# An antibody Fv against a LysR-type helix-turn-helix domain

The starting design was an antibody Fv set against an HTH lysR-type domain-containing protein from Veillonella seminalis. All structures and binding effects described here were computed, not measured.

Target sequence: MLNQLRYFLAVVKYHNFTEAAEVCHISQSAISQQIKALEQDLGVQLLSRQGRSFEMTAAGEMFYQRGL

Starting design: VH: QVQLLESGGKLVKPGGSLRLSCAASGFTFSEYRMIWIRQAPGKGLEWISYISRDGSRKIYADSLMGRFTISRDNAKNSLYLQMNSLRTEDTAVYYCARRPPGPYSKGISDDDYDHWGQGTLVTVSS VL: DIVMTQSPLSLPVTPGEPASISCRSSQSLDDDYVPIYIEWYLQKPGQSPQLLIYLNTTRYSGVPDRFSGSGSGTDFTLKISRVEAEDAGVYYCMQSLDDPYTFGGGTKVEIK

The two are predicted to dock like this:
């Protein structure tokens, strides 16, 4: 949970899965899986895929502001 | 316009050392992750090393056995590969290549792909 | 490491005929947030590799539309609808989802 929160915050901060994964010293597939696991634990989506990019959901924005 | 030019390949004896350089131009070098790939004569392509944009993360193929070091100098738009304890099986053409930015809110464009250098030949022989 | 297994090793083709090259990954490349990071390259004799397809299905600029990429999960395919003499060379798939990036072993396409 604490690592999953750190991973989510990094992806949001850098707007980039590759950059966030590098900063967090894990692979980009692993960081994606950990964020998905966090979403499953919370019962909500935090990110939404938009073609070749992504954005935060409304729940994601709320979680980012308060999940610190 | 985007250009990557490898240099430094030459004949070296086994056990020797050699540093390869890759000069970049036509793009903002510091914004791109970089890789080295090699191809032994008559063989396939082998990814060998990766370096992050700021140089803080470096990754090597296990086949290198810790003998090579990747580095970059963003002020000089240059990528390097220091090769030590060279063996005959290290004989190959060495290519540098840039990698596109990862997936992010802006996406990925065609302009970010397919920029390999022309290669530099390293021959390790007695 | 994600192992990429490419087949066939050699593919003799009559000009004008279709060709199909398979690449299989040791684990799924599907993901909810990142695209499918499969690239296809052609290396013509005496040349450096050139990109044909990136992100599994997107043709790079200037690549003829007879080249197409497809697949998901662990199974990926490059198709050439009508092979031309200039298509001779060695084709490689590469995954760039996770480090280390890994290549398939290559498929040599020969024009008969």
């Amino acid at each position: 949970m604490l690592n999953q929160l750190r991973y989510f915050l990094a992806v949001v901060k850098y707007h980039n899965f590759t950059e966030a994964a590098e900063v967090c010293h894990i692979s980009q597939s692993a960081i994606s899986q950990q964020i998905k696991a966090l979403e499953q634990d919370l019962g909500v989506q935090l990110l939404s895929r938009q073609g070749r990019s992504f954005e935060m959901t409304a729940a994601g924005e709320m979680f980012y502001q308060r999940g610190l | 316009q985007v250009q990557l030019l490898e240099s430094g390949g030459k004949l070296v004896k086994p056990g020797g050392s050699l540093r390869l350089s890759c000069a970049a131009s036509g793009f903002t070098f510091s914004e791109y992750r970089m890789i080295w790939i090699r191809q032994a004569p008559g063989k396939g392509l082998e990814w060998i090393s990766y370096i992050s944009r700021d140089g803080s993360r470096k990754i090597y193929a296990d086949s290198l056995m810790g003998r090579f070091t990747i580095s970059r100098d963003n002020a000089k738009n240059s990528l390097y590969l220091q090769m030590n304890s060279l063996r005959t099986e290290d004989t190959a053409v060495y290519y540098c290549a840039r990698r596109p930015p990862g997936p992010y809110s802006k996406g990925i464009s065609d302009d970010d792909y397919d920029h390999w250098g022309q290669g530099t030949l390293v021959t390790v022989s007695s | 490491d994600i192992v990429m297994t490419q087949s066939p090793l050699s593919l003799p083709v009559t000009p004008g005929e279709p060709a199909s090259i398979s690449c299989r990954s040791s684990q799924s490349l599907d993901d909810d947030y990142v695209p499918i990071y499969i690239e296809w390259y052609l290396q013509k004799p005496g040349q450096s590799p050139q990109l044909l397809i990136y992100l599994n299905t997107t043709r790079y600029s200037g690549v003829p539309d007879r080249f197409s990429g497809s697949g998901s999960g662990t199974d990926f395919t490059l198709k050439i609808s009508r092979v031309e003499a200039e298509d001779a060379g060695v084709y490689y798939c590469m995954q760039s989802l996770d480090d280390p990036y890994t290549f398939g072993g290559g498929t040599k396409v020969e024009i008969k």

HC and LC mark the antibody's heavy and light chains, and residues without either label are the target's. Numbering runs sequentially along each chain.

The HC lay along the target's His15 to Glu22 stretch, with CDR-H3 making backbone hydrogen bonds and CDR-H2 meeting Glu19 and Glu22. CDR-L3 held Gln28 and Ser29, CDR-L2 reached Arg52, and CDR-L1 spanned Phe17, Lys36, Glu39 and Arg49. Each mutant was built on the incumbent, the best design so far, and compared with it.

## 1. HC Pro103 and LC Leu55

The first mutant had tyrosine in place of both HC Pro103, whose backbone bonded to Phe17, and LC Leu55, which packed against Arg52. Predicted binding moved in neither direction, and the incumbent stayed. HC Tyr103 lay against Arg52, Ser53 and Phe54, while LC Tyr55 found no steady partner. Gains and losses may have cancelled.

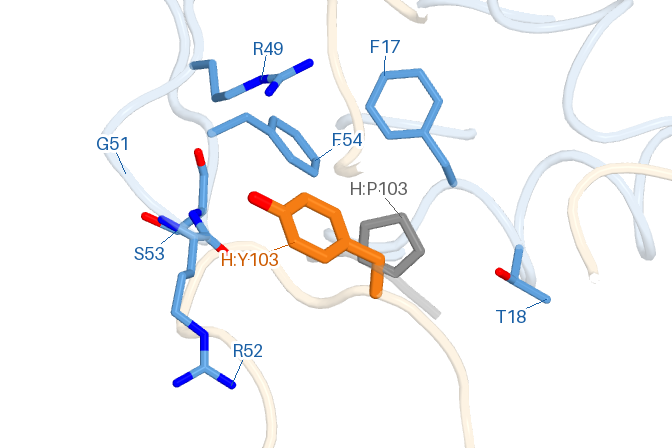
Tyrosine in place of HC Pro103 near Phe17, Arg52, Ser53 and Phe54, with the old side chain gray, the new one orange and target residues blue. The close-ups each come from a single predicted structure, whose polar contacts are dashed; some don't hold up in repeat predictions, and the text doesn't count them.

## 2. HC Tyr104 and LC Tyr33

Threonine went in place of HC Tyr104, which rested on Asn16, and of LC Tyr33, which packed against Phe17, Glu39 and Leu47 and hydrogen-bonded to Glu39. The pair greatly weakened predicted affinity and was dropped. No reliable pose emerged, but threonine was plausibly too short to span the surface LC Tyr33 had covered.

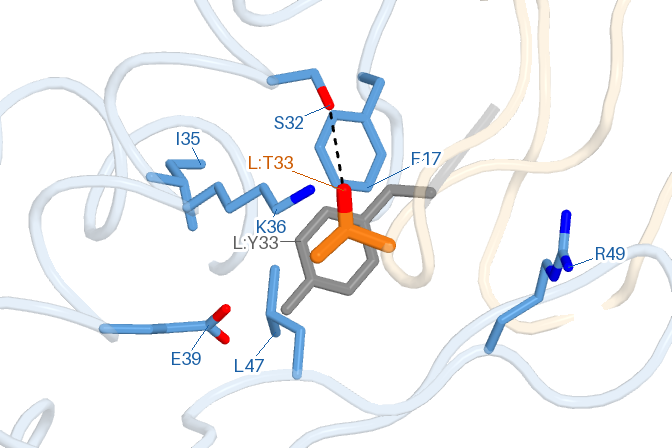
Threonine in place of LC Tyr33, with Phe17, Glu39 and Leu47.

## 3. LC Tyr33 and LC Leu55

Here lysine stood in place of LC Tyr33, beside Phe17 and Glu39, and valine in place of LC Leu55, beside Arg52. This mutant was expected to bind worse and was set aside. Its placement was uncertain. Lysine could in principle pair with Glu39, but would offer Phe17 no flat ring.

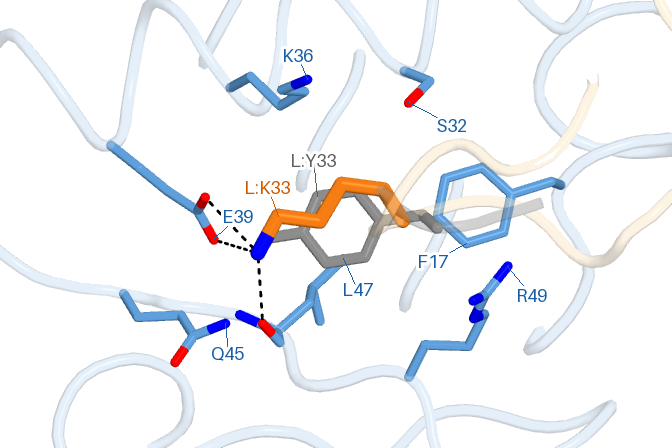
Lysine in place of LC Tyr33, with Phe17, Lys36, Glu39 and Leu47.

## 4. LC Asp32 and LC Asp98

Methionine went in place of LC Asp32, salt-bridged to Lys36, and LC Asp98, hydrogen-bonded to the side chain and backbone of Ser29. Computed binding fell steeply, and neither mutation was kept. The complex could not be modelled with confidence, though methionine would be a poor stand-in for either carboxylate at such polar sites.

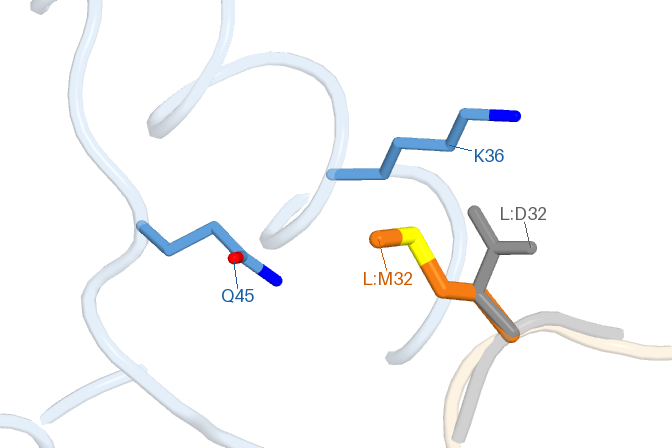
Methionine in place of LC Asp32, with Lys36 and Gln45.

## 5. HC Arg53 and LC Asp31

This mutant put methionine in place of HC Arg53, the salt-bridge partner of Glu19, and tyrosine in place of LC Asp31, which bonded to Ser32 and Arg49. Predicted affinity stayed about level, so the incumbent stood. The methionine only grazed Glu19, while the tyrosine covered Ser29, Ser32 and Gln33. New packing perhaps offset the lost polar bonds.

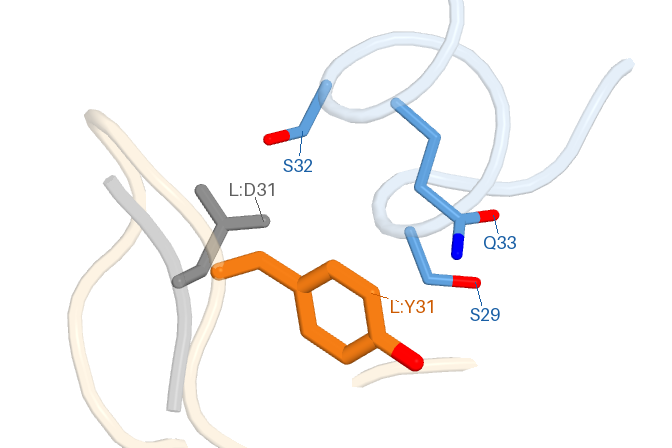
Tyrosine in place of LC Asp31, with Ser29, Ser32 and Gln33.

## 6. HC Arg57 and HC Tyr104

Next came tyrosine in place of HC Arg57, which leaned on Glu22, and aspartate in place of HC Tyr104, which leaned on Asn16. The mutant was predicted to bind better and became the incumbent. HC Asp104 kept the Asn16 contact and added a hydrogen bond to the Phe17 backbone, while HC Tyr57 brushed His25. That bond may have helped, though neither mutation was tested alone. Position 104 evidently needed no ring, which cast suspicion on the loss of LC Tyr33 in mutant 2.

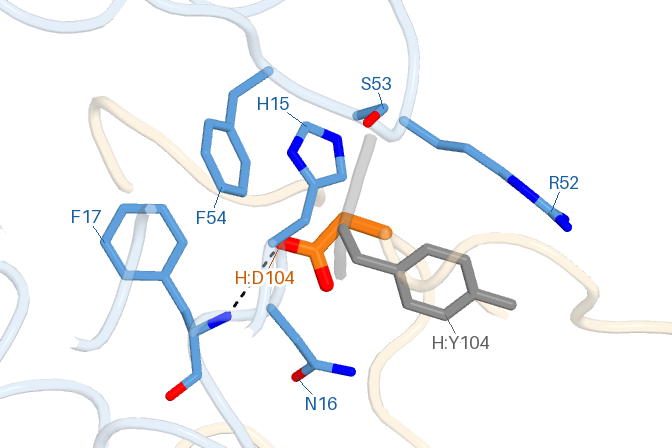
Aspartate in place of HC Tyr104, with Asn16, Phe17 and Ser53.

## 7. HC Asp114 and LC Thr58

Valine went in place of HC Asp114 and aspartate in place of LC Thr58, neither of which touched the target steadily in the incumbent. Modelled binding was essentially unchanged, and the pair was not retained. LC Asp58 formed a salt bridge with Arg52, while the valine stayed out of contact. An exposed ion pair may gain little over its interactions with water.

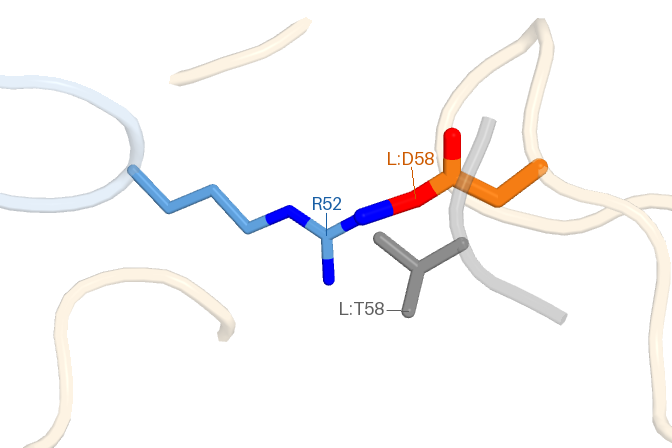
Aspartate in place of LC Thr58, with Arg52.

## 8. HC Ser52, HC Lys58, LC Val34 and LC Thr58

The HC received asparagine in place of Ser52, which packed against Glu22, and isoleucine in place of HC Lys58, which had no steady contact. The LC received isoleucine in place of its Val34, which met Phe17 and Arg49, and again aspartate in place of LC Thr58. Together they improved predicted affinity, and all four were carried forward.

LC Ile34 kept valine's contacts and also reached Gln28 and Ser32, plausibly filling spare room. LC Asp58 paired with Arg52, HC Asn52 skimmed Glu22, and HC Ile58 stayed clear. HC Arg33 gained a salt bridge to Glu22, while HC Asp104 lost its bond to Phe17. No single mutation could be credited.

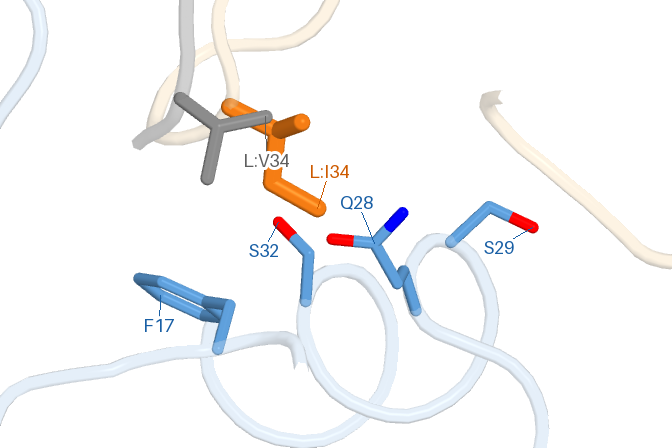
Isoleucine in place of LC Val34, with Phe17, Gln28 and Ser32.

## 9. LC Tyr33 and LC Leu55

Aspartate went in place of LC Tyr33, which touched Phe17, Leu47 and Glu39, and valine in place of LC Leu55, still against Arg52. The mutant was expected to bind far worse and was discarded. The valine kept its Arg52 contact. The aspartate touched Phe17 and paired with Arg49 but gave up Leu47 and Glu39, suggesting that a salt bridge could not replace tyrosine's reach.

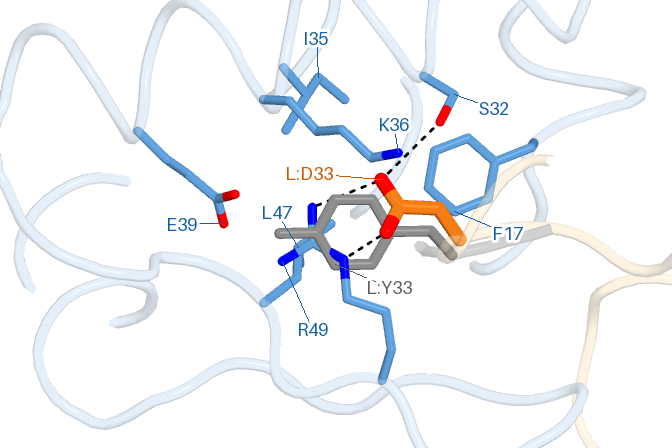
Aspartate in place of LC Tyr33, with Phe17, Glu39, Leu47 and Arg49.

## 10. LC Asp32 and LC Tyr33

This mutant carried glutamate in place of LC Asp32, the partner of Lys36, and glutamine in place of LC Tyr33, which bridged Phe17, Leu47 and Glu39. Predicted binding went down, and the incumbent remained. The glutamate lost the salt bridge, although LC Asp31 took it up. The glutamine met Phe17 and Lys36 but missed Leu47 and Glu39. Similar polarity seemed insufficient without the same shape.

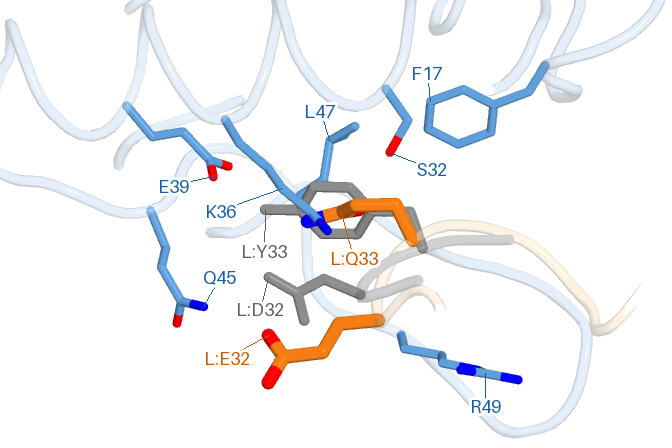
Glutamine in place of LC Tyr33 and glutamate in place of LC Asp32, with Phe17, Lys36, Glu39 and Arg49.

## 11. HC Asn52 and LC Asp98

Tryptophan went in place of HC Asn52, at the edge of Glu22, and serine in place of LC Asp98, which touched Ser27 and bonded to Ser29. Computed affinity weakened sharply, so both were left behind. The tryptophan packed against Ala21 and Glu22, while HC Arg33 lost its packing on Glu22. The serine hardly reached Ser29. Crowding, lost hydrogen bonds or both could have been responsible.

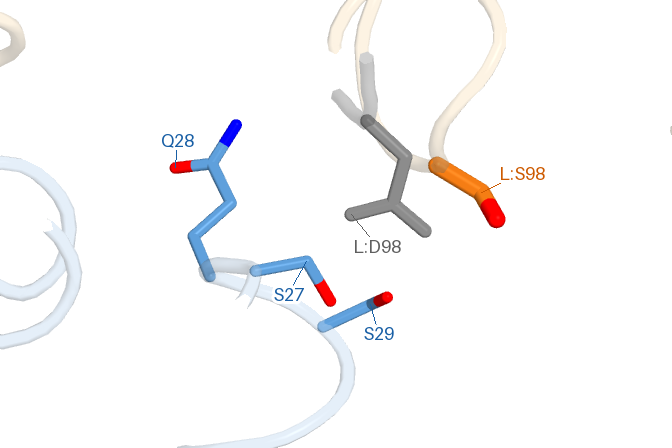
Serine in place of LC Asp98, with Ser27, Gln28 and Ser29.

## 12. HC Tyr57 and HC Ser105

Glycine stood in place of HC Tyr57, by now packed against Glu22 and His25, and tyrosine in place of HC Ser105, whose backbone bonded to His15 and Ser53. The mutant was predicted to bind less well and was not kept. Glycine made no steady contact, and HC Tyr105 packed against His15 and Ser53 but lost the His15 bond. Stripping one site and crowding the other may both have hurt.

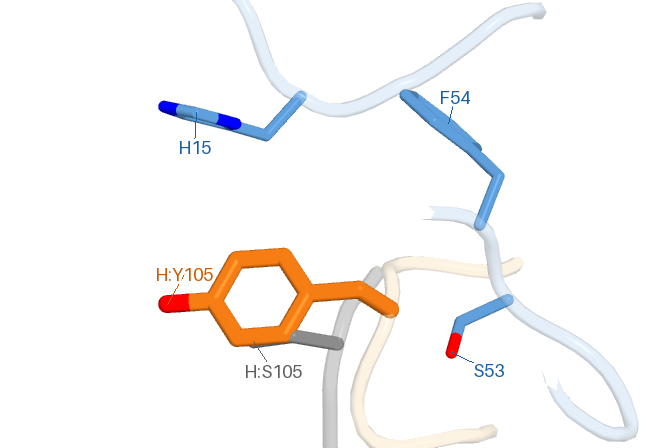
Tyrosine in place of HC Ser105, with His15, Ser53 and Phe54.

## 13. HC Ser105, LC Ile34, LC Pro35 and LC Asp98

Asparagine went in place of HC Ser105, beside His15 and Ser53, and valine in place of LC Ile34, beside Phe17, Gln28 and Ser32. With them came alanine in place of LC Pro35, which grazed Arg49 and Arg52, and glutamate in place of LC Asp98, on Ser27 and Ser29. Modelled binding dropped a long way, and the incumbent held.

The asparagine lost serine's backbone bonds, the valine no longer reached Gln28 or Ser32, and the alanine only brushed Arg49. The glutamate still bonded to Ser29 but no longer to its backbone, hinting that length mattered as well as charge. The blame could not be divided.

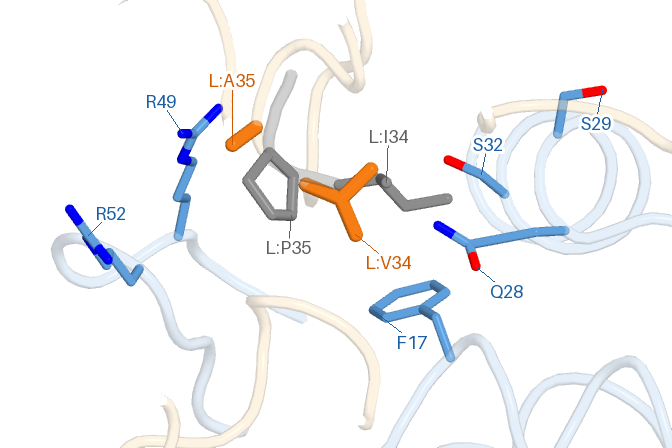
Valine in place of LC Ile34 and alanine in place of LC Pro35, with Phe17, Gln28, Ser32, Arg49 and Arg52.

## 14. HC Ser105 and LC Asp99

This mutant had glycine in place of HC Ser105, with its bonds to His15 and Ser53, and alanine in place of LC Asp99, which had no steady partner. Predicted affinity improved, making this the incumbent. The glycine only skimmed His15, Ser53 and Phe54, and the alanine remained out of contact. However, the HC Pro101 backbone gained a bond to Asn16, and LC Thr57 one to Arg52. Glycine may have let CDR-H3 settle where larger residues could not, though the alanine could also have contributed.

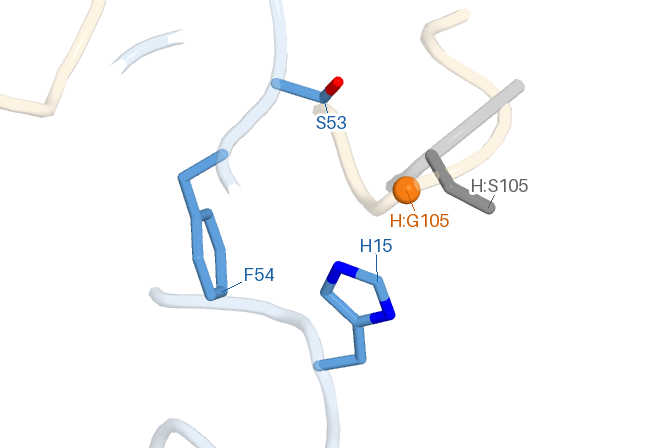
Glycine in place of HC Ser105, with His15, Ser53 and Phe54.

## 15. HC Asn52 and LC Tyr37

Tyrosine went in place of HC Asn52, packed against Glu22, and serine in place of LC Tyr37, lightly touching Thr18 and Gln28. The mutant was expected to bind worse and was dropped. The serine lost contact. HC Tyr52 bonded to Glu19 and covered Glu22 and Val23, but HC Arg33 lost Thr18 and its Glu19 salt bridge. As with tryptophan, a large ring here seemed to disturb that arginine.

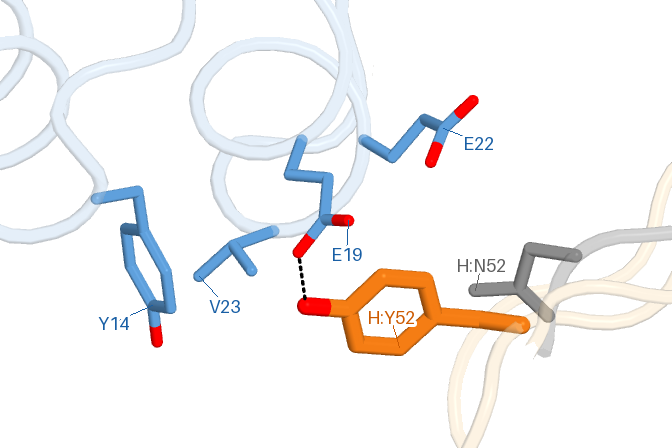
Tyrosine in place of HC Asn52, with Glu19, Glu22 and Val23.

## The best design and what the target wants

Mutant 14 was the best overall, predicted to bind far better than the start, with moderate confidence in its interface. It carried HC Asn52, Tyr57, Ile58, Asp104 and Gly105, and LC Ile34, Asp58 and Ala99.

Final design: VH: QVQLLESGGKLVKPGGSLRLSCAASGFTFSEYRMIWIRQAPGKGLEWISYINRDGSYIIYADSLMGRFTISRDNAKNSLYLQMNSLRTEDTAVYYCARRPPGPDGKGISDDDYDHWGQGTLVTVSS VL: DIVMTQSPLSLPVTPGEPASISCRSSQSLDDDYIPIYIEWYLQKPGQSPQLLIYLNTDRYSGVPDRFSGSGSGTDFTLKISRVEAEDAGVYYCMQSLDAPYTFGGGTKVEIK

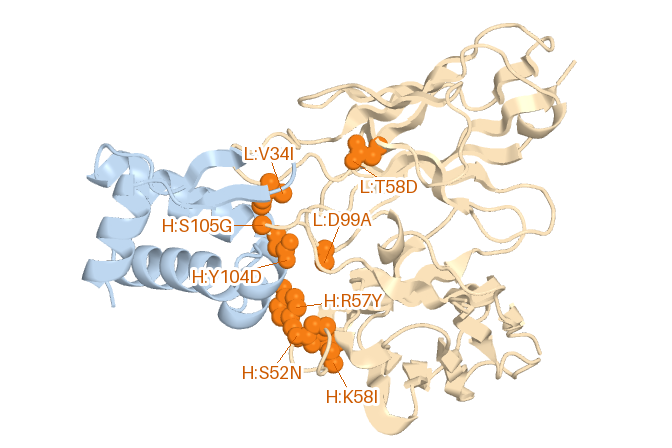
The final complex, with the target pale blue, the binder pale orange and side chains that differ from the start as orange spheres.

Because mutations always came in groups, the preferences at single positions remained inferences. The predictions favored tyrosine at LC 33, spanning Phe17 and Leu47 with a hydrogen bond to Glu39, and isoleucine beside it at LC 34. They also favored aspartate at LC 32 for Lys36 and at LC 98 for Ser29. Every mutant that replaced LC Tyr33, Asp32 or Asp98 fared worse, even with glutamate for aspartate.

Facing Glu19 and Glu22, the favored arrangement was HC Arg33 with a compact polar residue at HC 52 and tyrosine at HC 57. CDR-H3 did best with aspartate at 104 and glycine at 105, gripping Asn16 and Ser53 through its backbone. The LC Asp58 salt bridge to Arg52 was compatible with this, but had no demonstrated benefit of its own. The predictions argued against bulky rings at HC 52 and HC 105, and against trading an established, well-fitted contact for a merely plausible charge pair.